# Reading the surface of archease with a minibinder

The surface we are looking at belongs to archease from a Candidatus Woesearchaeota archaeon. The binder covers a helix lined with tyrosines and acidic side chains, along with neighbouring strands and loops. Every structure and binding effect here is computed, not measured.

The target: MEKYRFFEHTADMKFQAYGKSLEEAFSNAALALTDVIVEVKEVEQIIKKEIIIESEDKKALLYDFLEKFLYFMDAEHFVISKIISLNIEKGKKFRLTANVSGNVGLDKYSFKRHVKAVTYNDMIIDEKPENVMIQVVLDL

The starting binder, a helical protein of 92 residues: DYEELNELLEEVDEELEEEFEEEEDFDYEAFLRREFRRMGLDDEEEQEEVLEEFEEFFEDVRRIRRRDQRRLLMQRVARMIIRYVYRRRLNQ

A model of the two together, with the target as the first chain:
């Protein structure tokens, strides 16, 4: 199954990420975001982190989740290699818990593009049984 | 709804960049309180509560030694805060 796909855009980057579940699609969206910035398959799995996020709706959750990785890059120079596990539950708010692995590597990994921000422009979360698609536009 | 928020975040990025580059000691609190007032959050106690909520993020910004990297992280923190305030205002 295809994990994600890029679409050419002038000053932005649009991608679609896919999964059999919302969790899988979110995971693949995080990998797609990282692959914009570095060659994700070259990132070593040295450091583990836990991510816990609560948001009002699924689009806000997706936005906050992806922005977390941009924050890690800017604050700690951390890039992910793999989503070890990811769970989304609905209570009063949506709660995402993820365990990820990656490495710190400003000097270690070839830098591809800078991502300024995740945007809500053309954001899609299309949930069909066994066929979830996420579309995100990044501001470069 | 999201279109309005995206426009606001873009404006915040541009304004912050200009003020950050103009001042050796960028006053993030003054900047954010102006943005809060533009969004209709005028109560200084509520403004303070928001700023305190994000204190750990400001500490991260202050630790960045390179000025260009510090600006980028500050812009990201500002966008986080503005989104937080925007969503609170919608729920009121």
């Amino acid at each position: 199954m295809e994990k994600y796909r890029f679409f050419e855009h002038t000053a932005d980057m649009k991608f679609q990420a896919y999964g059999k579940s919302l969790e899988e699609a979110f995971s693949n969206a995080a990998l797609a975001l990282t692959d914009v910035i570095v060659e994700v398959k070259e990132v070593e799995q040295i450091i583990k982190k836990e991510i816990i996020i609560e948001s009002e709706d699924k689009k806000a959750l997706l936005y906050d989740f992806l922005e977390k990785f941009l924050y890690f890059m800017d604050a700690e120079h951390f890039v992910i290699s793999k989503i070890i596990s990811l769970n989304i539950e609905k209570g009063k708010k949506f709660r995402l818990t993820a365990n990820v692995s990656g490495n710190v590597g400003l000097d270690k990994y070839s830098f591809k593009r800078h991502v300024k921000a995740v945007t809500y422009n053309d954001m899609i979360i299309d949930e069909k049984p066994e066929n979830v698609m996420i579309q995100v536009v990044l501001d470069l | 709804d999201y279109e309005e928020l995206n426009e606001l975040l873009e404006e915040v990025d541009e304004e912050l960049e200009e003020e950050f580059e103009e001042e050796e000691d960028f006053d993030y609190e003054a900047f954010l309180r102006r943005e809060f007032r533009r969004m209709g959050l005028d109560d200084e106690e509520e403004q303070e509560e928001v700023l305190e909520e994000f204190e750990e993020f400001f500490e991260d910004v202050r630790r960045i030694r390179r000025r260009d990297q510090r600006r980028l992280l500050m812009q990201r923190v500002a966008r986080m805060i503005i989104r937080y305030v925007y969503r609170r205002r919608l729920n009121q």

The binder's first helix lies by the target loop carrying Y120 and N121. Its third reaches target Y71, and its fourth runs along the target helix from Y63 to A75. We compare each variant with its parent, the best design so far.

## 1. Y2→V + L73→M

Binder Y2 hydrogen-bonds to target D57 and rests against K59 and Y120, while binder L73 sits against target Y71, D74 and A75. Under these substitutions, the predicted interface becomes far weaker.

No reliable pose emerges. Valine lacks tyrosine's reach and hydroxyl, and methionine is more flexible than leucine, so either could be responsible. We keep the parent.

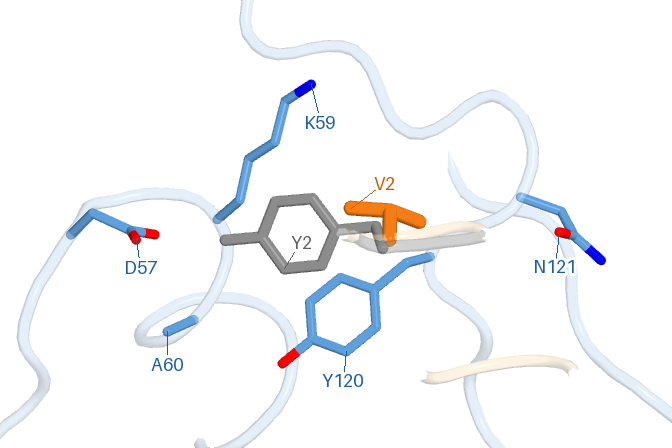
Y2→V overlaid on the parent's pose near target D57, K59 and Y120, with the old side chain gray, the new one orange and target residues blue. These views use one predicted model apiece and draw its polar contacts as dashes; the description keeps to bonds found in a majority of the models.

## 2. R87→K

In the binder's fourth helix, R87 forms a salt bridge with target D64. The lysine form is predicted to grip the target about as tightly.

Lysine only grazes target E56 and D64. Perhaps a positive charge near these acids is enough, without that particular bridge. The parent stays.

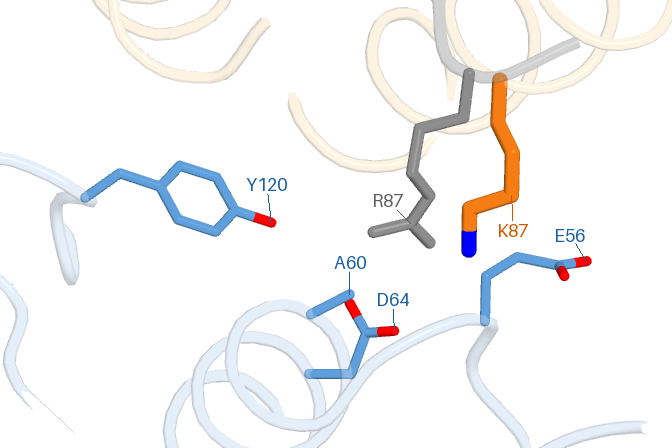
R87→K with target E56, A60, D64 and Y120.

## 3. F57→E

Binder F57, in the third helix, leans on target Y71. Next to the parent, the glutamate variant is predicted to bind better.

Glutamate lies against the same tyrosine, so the contacts do not explain the gain, though evidently a ring is not required here. We carry E57 forward.

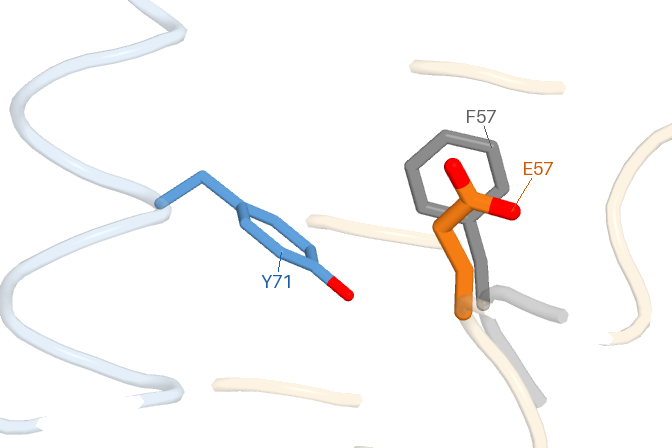
F57→E beside target Y71.

## 4. N6→D + R83→T

Binder N6, in the first helix, touches target Y120 and hydrogen-bonds to N121. Binder R83 lies against target Y63 and pairs with D64. Per the model, this combination probably boosts affinity by a large margin.

D6 nestles against target T119 and Y120 and hydrogen-bonds to the backbone of Y120 and N121. T83 loses the salt bridge and scarcely reaches Y63, and binder Y2 leaves target K59. A carboxylate suits backbone NH groups, which offers an explanation, but this variant cannot separate the substitutions. Both enter the parent.

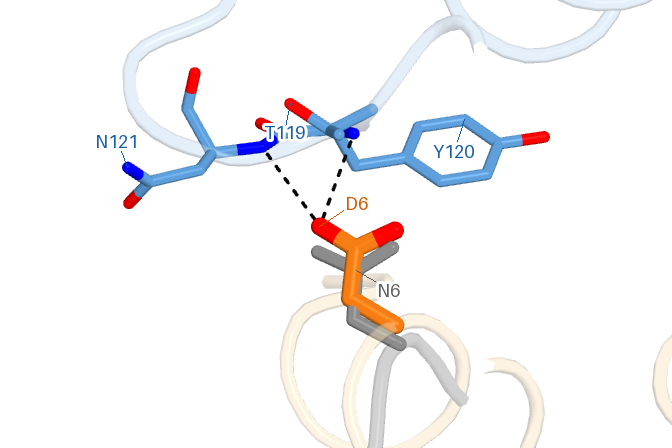
N6→D with target T119, Y120 and N121.

## 5. L5→V + L73→K + R87→D + N91→P

Binder L5 rests on target Y120, and L73 on target Y71, D74 and A75. Binder R87 now contacts target A60, D64 and Y120, while N91 hydrogen-bonds to target E56. The result is predicted to be a far looser binder.

There is no dependable pose. Plausible liabilities include a charge replacing a packed leucine, an acid facing target D64, and proline in a helix. We cannot assign the blame, and keep none of these changes.

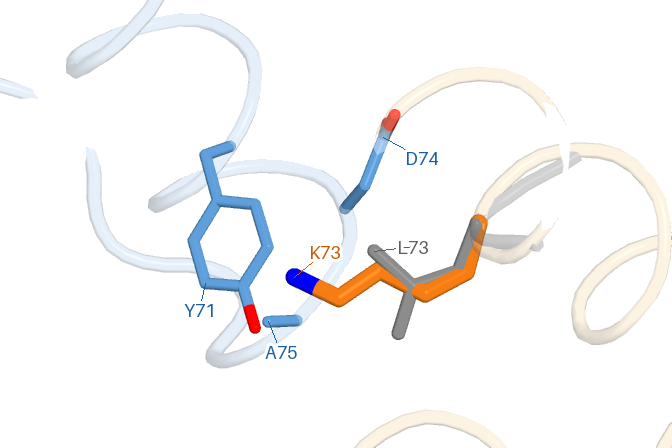
L73→K overlaid on the parent's pose beside target Y71, D74 and A75.

## 6. R79→Q

Binder R79, in the fourth helix, only brushes target A117 in this parent. With glutamine, the modelled interface becomes far weaker.

The binder no longer settles into a credible pose. So faint a contact does not account for so large a loss. We retain arginine.

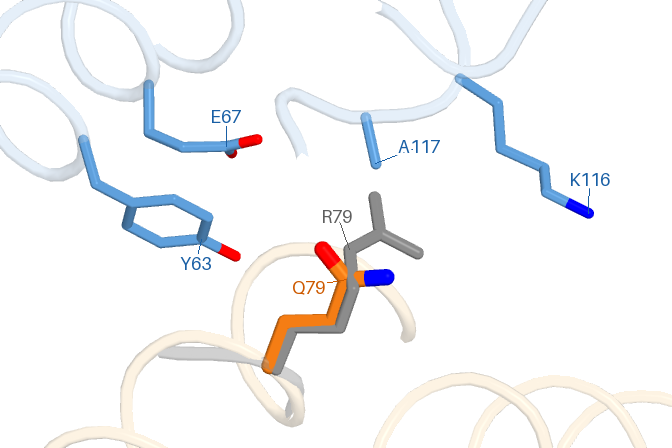
R79→Q overlaid on the parent's pose near target Y63, E67, K116 and A117.

## 7. D6→T

Binder D6 lies against target T119 and Y120 and bonds to the backbone of Y120 and N121. The threonine form is expected to hold the target less tightly.

T6 just skims target N121, and binder Y2 stops packing against target D57. Threonine, short and neutral, probably cannot reproduce the carboxylate's backbone bonds. Aspartate stays.

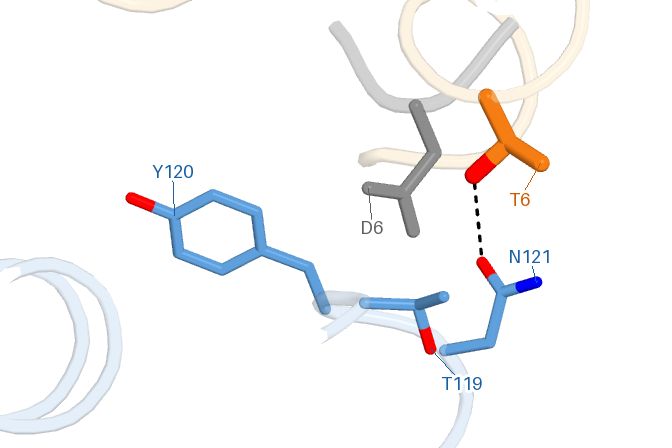
D6→T with target T119, Y120 and N121.

## 8. L9→I

Binder L9, in the first helix, makes glancing contact with target Y63. Compared with the parent, the isoleucine variant binds worse in the prediction.

The glancing contact persists, and binder R79 and R87 even gain contacts with target A117 and E56, respectively. These changes do not explain the loss, though isoleucine's branching near the backbone may suit the helix less well. We keep leucine.

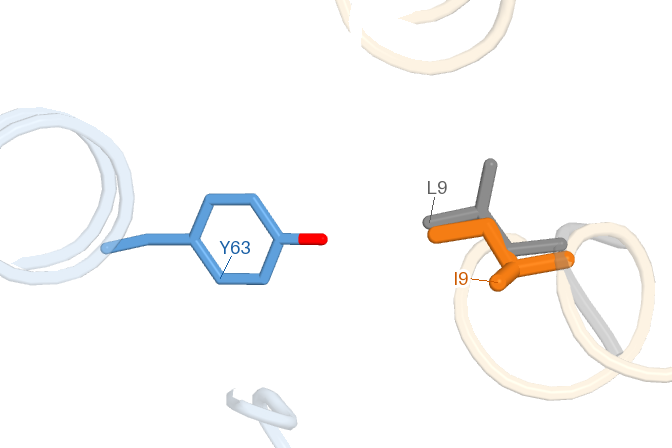
L9→I beside target Y63.

## 9. D6→H

We return to binder D6 and its bonds to the backbone of target Y120 and N121. According to the model, histidine probably lowers affinity.

H6 only brushes target T119, N121 and D139, and binder Y2 lets go of target D57. Binder E10 gains a salt bridge to target K116 but also approaches the like-charged D139. The bulky ring seems a poor substitute for a compact carboxylate, and the parent stands.

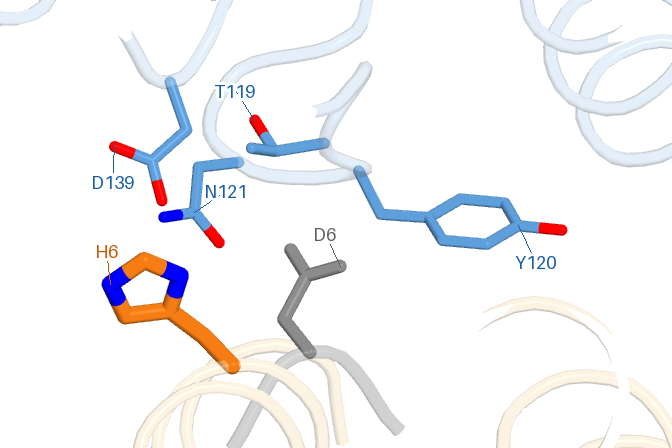
D6→H with target T119, Y120, N121 and D139.

## 10. R79→M

Here binder R79, with its light touch on target A117, becomes methionine. What we get is predicted to bind about as tightly as the parent.

M79 has no lasting target contact. Elsewhere, binder R87 pairs with target E56, and binder E10 nears target D139. Positive charge at position 79 therefore seems dispensable, and the contacts leave glutamine's very different result unexplained. The parent is unchanged.

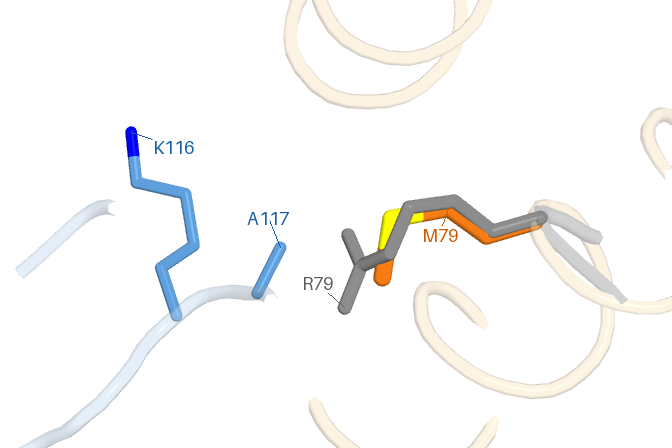
R79→M near target K116 and A117.

## 11. Y2→D + D6→E + E57→M + D60→E

Binder Y2 contacts target D57 and Y120, and D6 holds the backbone of target Y120 and N121. Binder E57 and D60 both meet target Y71, D60 through a hydrogen bond. Under this set, the computed interface becomes far weaker.

The replacements all still touch the target, but the hydrogen bonds from positions 2, 6 and 60 disappear, and binder M80 leaves target Y71. New salt bridges from binder E10 and D13 to target K116 apparently cannot compensate. No single substitution can be blamed, and none is kept.

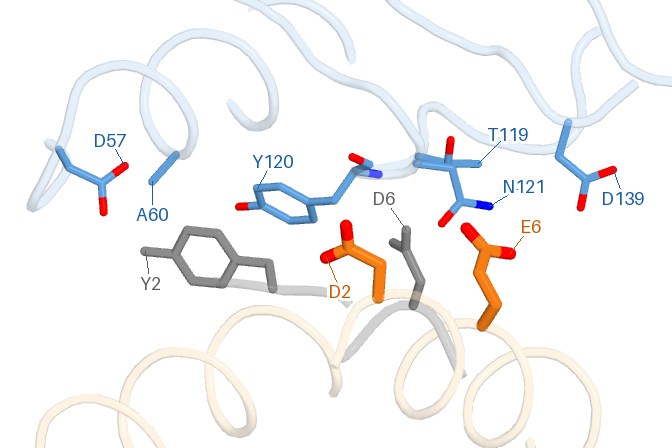
D6→E and Y2→D with target D57, T119, Y120 and N121.

## 12. Y2→D + R76→Y

Binder Y2 hydrogen-bonds to target D57. Binder R76, in the fourth helix, bridges target E67 and D74, lies against L70 and Y71, and bonds to the backbone of K116. This form is predicted to grip far less tightly.

No trustworthy pose is found. Tyrosine cannot supply arginine's salt bridges, and D2 would bring an acid near target D57. Either might matter, and we stay with the parent.

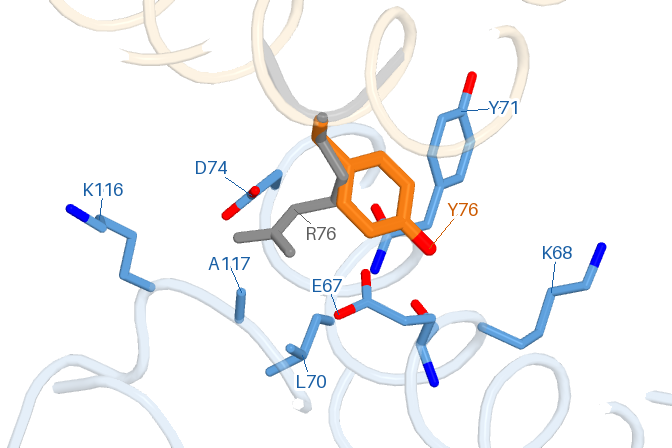
R76→Y overlaid on the parent's pose among target E67, L70, Y71, D74 and K116.

## 13. E10→D + M39→V + L72→R + T83→R

Binder E10, M39 and L72, in the first, second and fourth helices, make no consistent target contact, and T83 hardly reaches target Y63. Set beside the parent, this variant is predicted to bind better.

The restored R83 lies against target Y63 and bridges to D64. R72 grazes target D74 and H114, V39 has no stable contact, and D10 sits near the like-charged target D139. R83 is a plausible contributor, but is not tested alone. We carry all four forward.

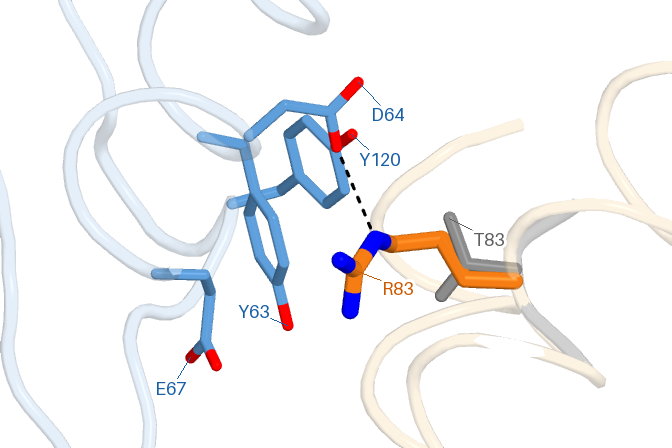
T83→R with target Y63, D64, E67 and Y120.

## 14. Y2→M + R79→V

Binder Y2 bonds to target D57 and rests on Y120, while binder R79 now hydrogen-bonds to the backbone of target K116. The model suggests that this pair lowers affinity.

M2 keeps only the Y120 contact, and V79 has no persistent partner, although binder D10 and D13 gain salt bridges to target K116. Neither replacement side chain can form the lost hydrogen bonds, which may explain the decline. The parent stays.

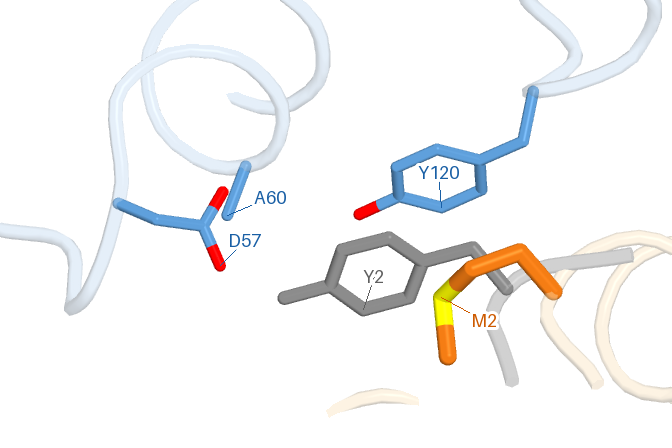
Y2→M with target D57, A60 and Y120.

## 15. D6→N

Binder D6, still bonded to the backbone of target Y120 and N121, reverts to asparagine. The prediction is for a far looser binder.

N6 still hydrogen-bonds to target N121 and the Y120 backbone, but loses the T119 contact and the bond to the N121 backbone. Packing also lapses between binder Y2 and target D57, and between binder R76 and target D74. Since the two side chains are nearly the same size, the carboxylate itself appears to matter. This supports crediting D6 in variant 4, and we keep it.

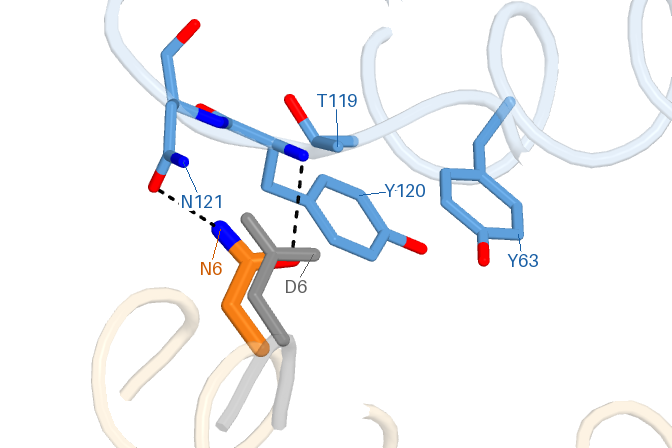
D6→N with target Y63, T119, Y120 and N121.

## 16. I64→M + R72→Q

Binder I64, in a loop, skims target D74 and A75, and binder R72 skims target D74 and H114. With these substitutions, the predicted interface is neither stronger nor weaker.

M64 and binder D60 now touch target A75, and Q72 hydrogen-bonds to target D74. Added contacts at this edge seem to bring little, so the parent remains.

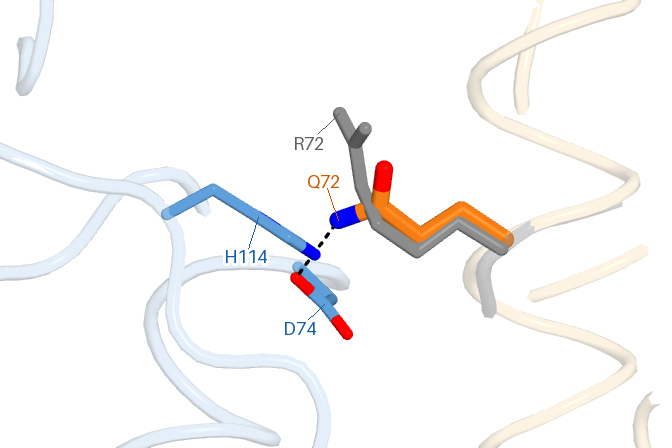
R72→Q with target D74 and H114.

## 17. D6→E + I64→V

Binder D6 holds the backbone of target Y120 and N121, while binder I64 lightly meets target D74 and A75. This form is expected to hold the target far less tightly.

E6 keeps its packing and the Y120 backbone bond but loses the bond to N121, and V64 only brushes target D74. Binder Y2 and R76 lose the same packing as in variant 15. Glutamate may be too long for this loop, although valine could also contribute. Neither is kept.

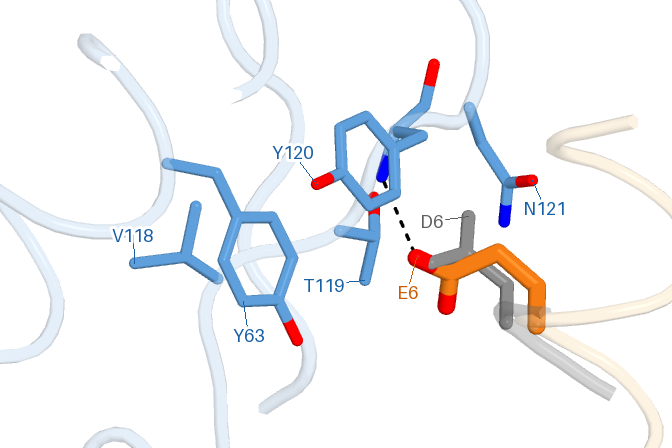
D6→E with target T119, Y120 and N121.

## What this target asks of a binder

Our best design is variant 13, predicted to bind far better than the start. It differs by N6→D, E10→D, M39→V, F57→E and L72→R.

Its sequence: DYEELDELLDEVDEELEEEFEEEEDFDYEAFLRREFRRVGLDDEEEQEEVLEEFEEEFEDVRRIRRRDQRRRLMQRVARMIIRYVYRRRLNQ

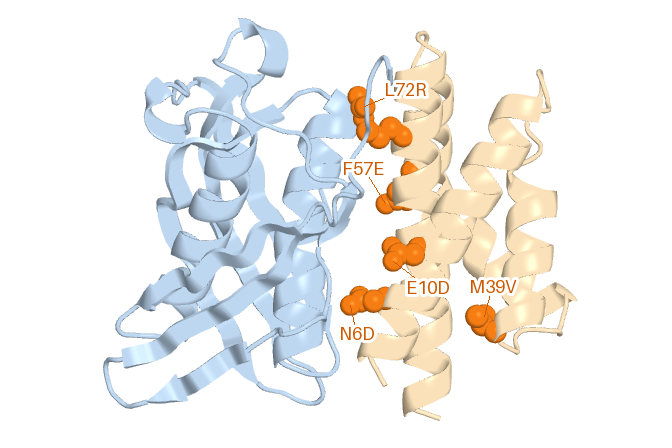
The final complex, with the target pale blue, the binder pale orange and side chains that differ from the start as orange spheres.

Most clearly, the predictions favor aspartate at binder position 6, where a short carboxylate meets the backbone of target Y120 and N121. Beside it, binder Y2 and L5 cover target Y120, with Y2 also bonding to target D57.

Around target Y71, they favor glutamate over phenylalanine at binder position 57, in a design that retains D60 as a hydrogen-bond partner and L73 and M80 for packing. Facing the target's acids, they favor positive side chains: binder R76 for E67 and D74, R83 for D64, and arginine or lysine at 87 near E56 and D64. The case for binder positions 2, 5, 60, 73, 76 and 83 rests on contacts and combined substitutions, and M80 is never varied.

The predictions argue against threonine, histidine, asparagine and probably glutamate at binder position 6, isoleucine at 9, and glutamine at 79, where methionine is tolerated. They also give little reason to trade hydrogen bonds for extra contacts elsewhere: no variant that gains a salt bridge to target K116 makes up for what it loses.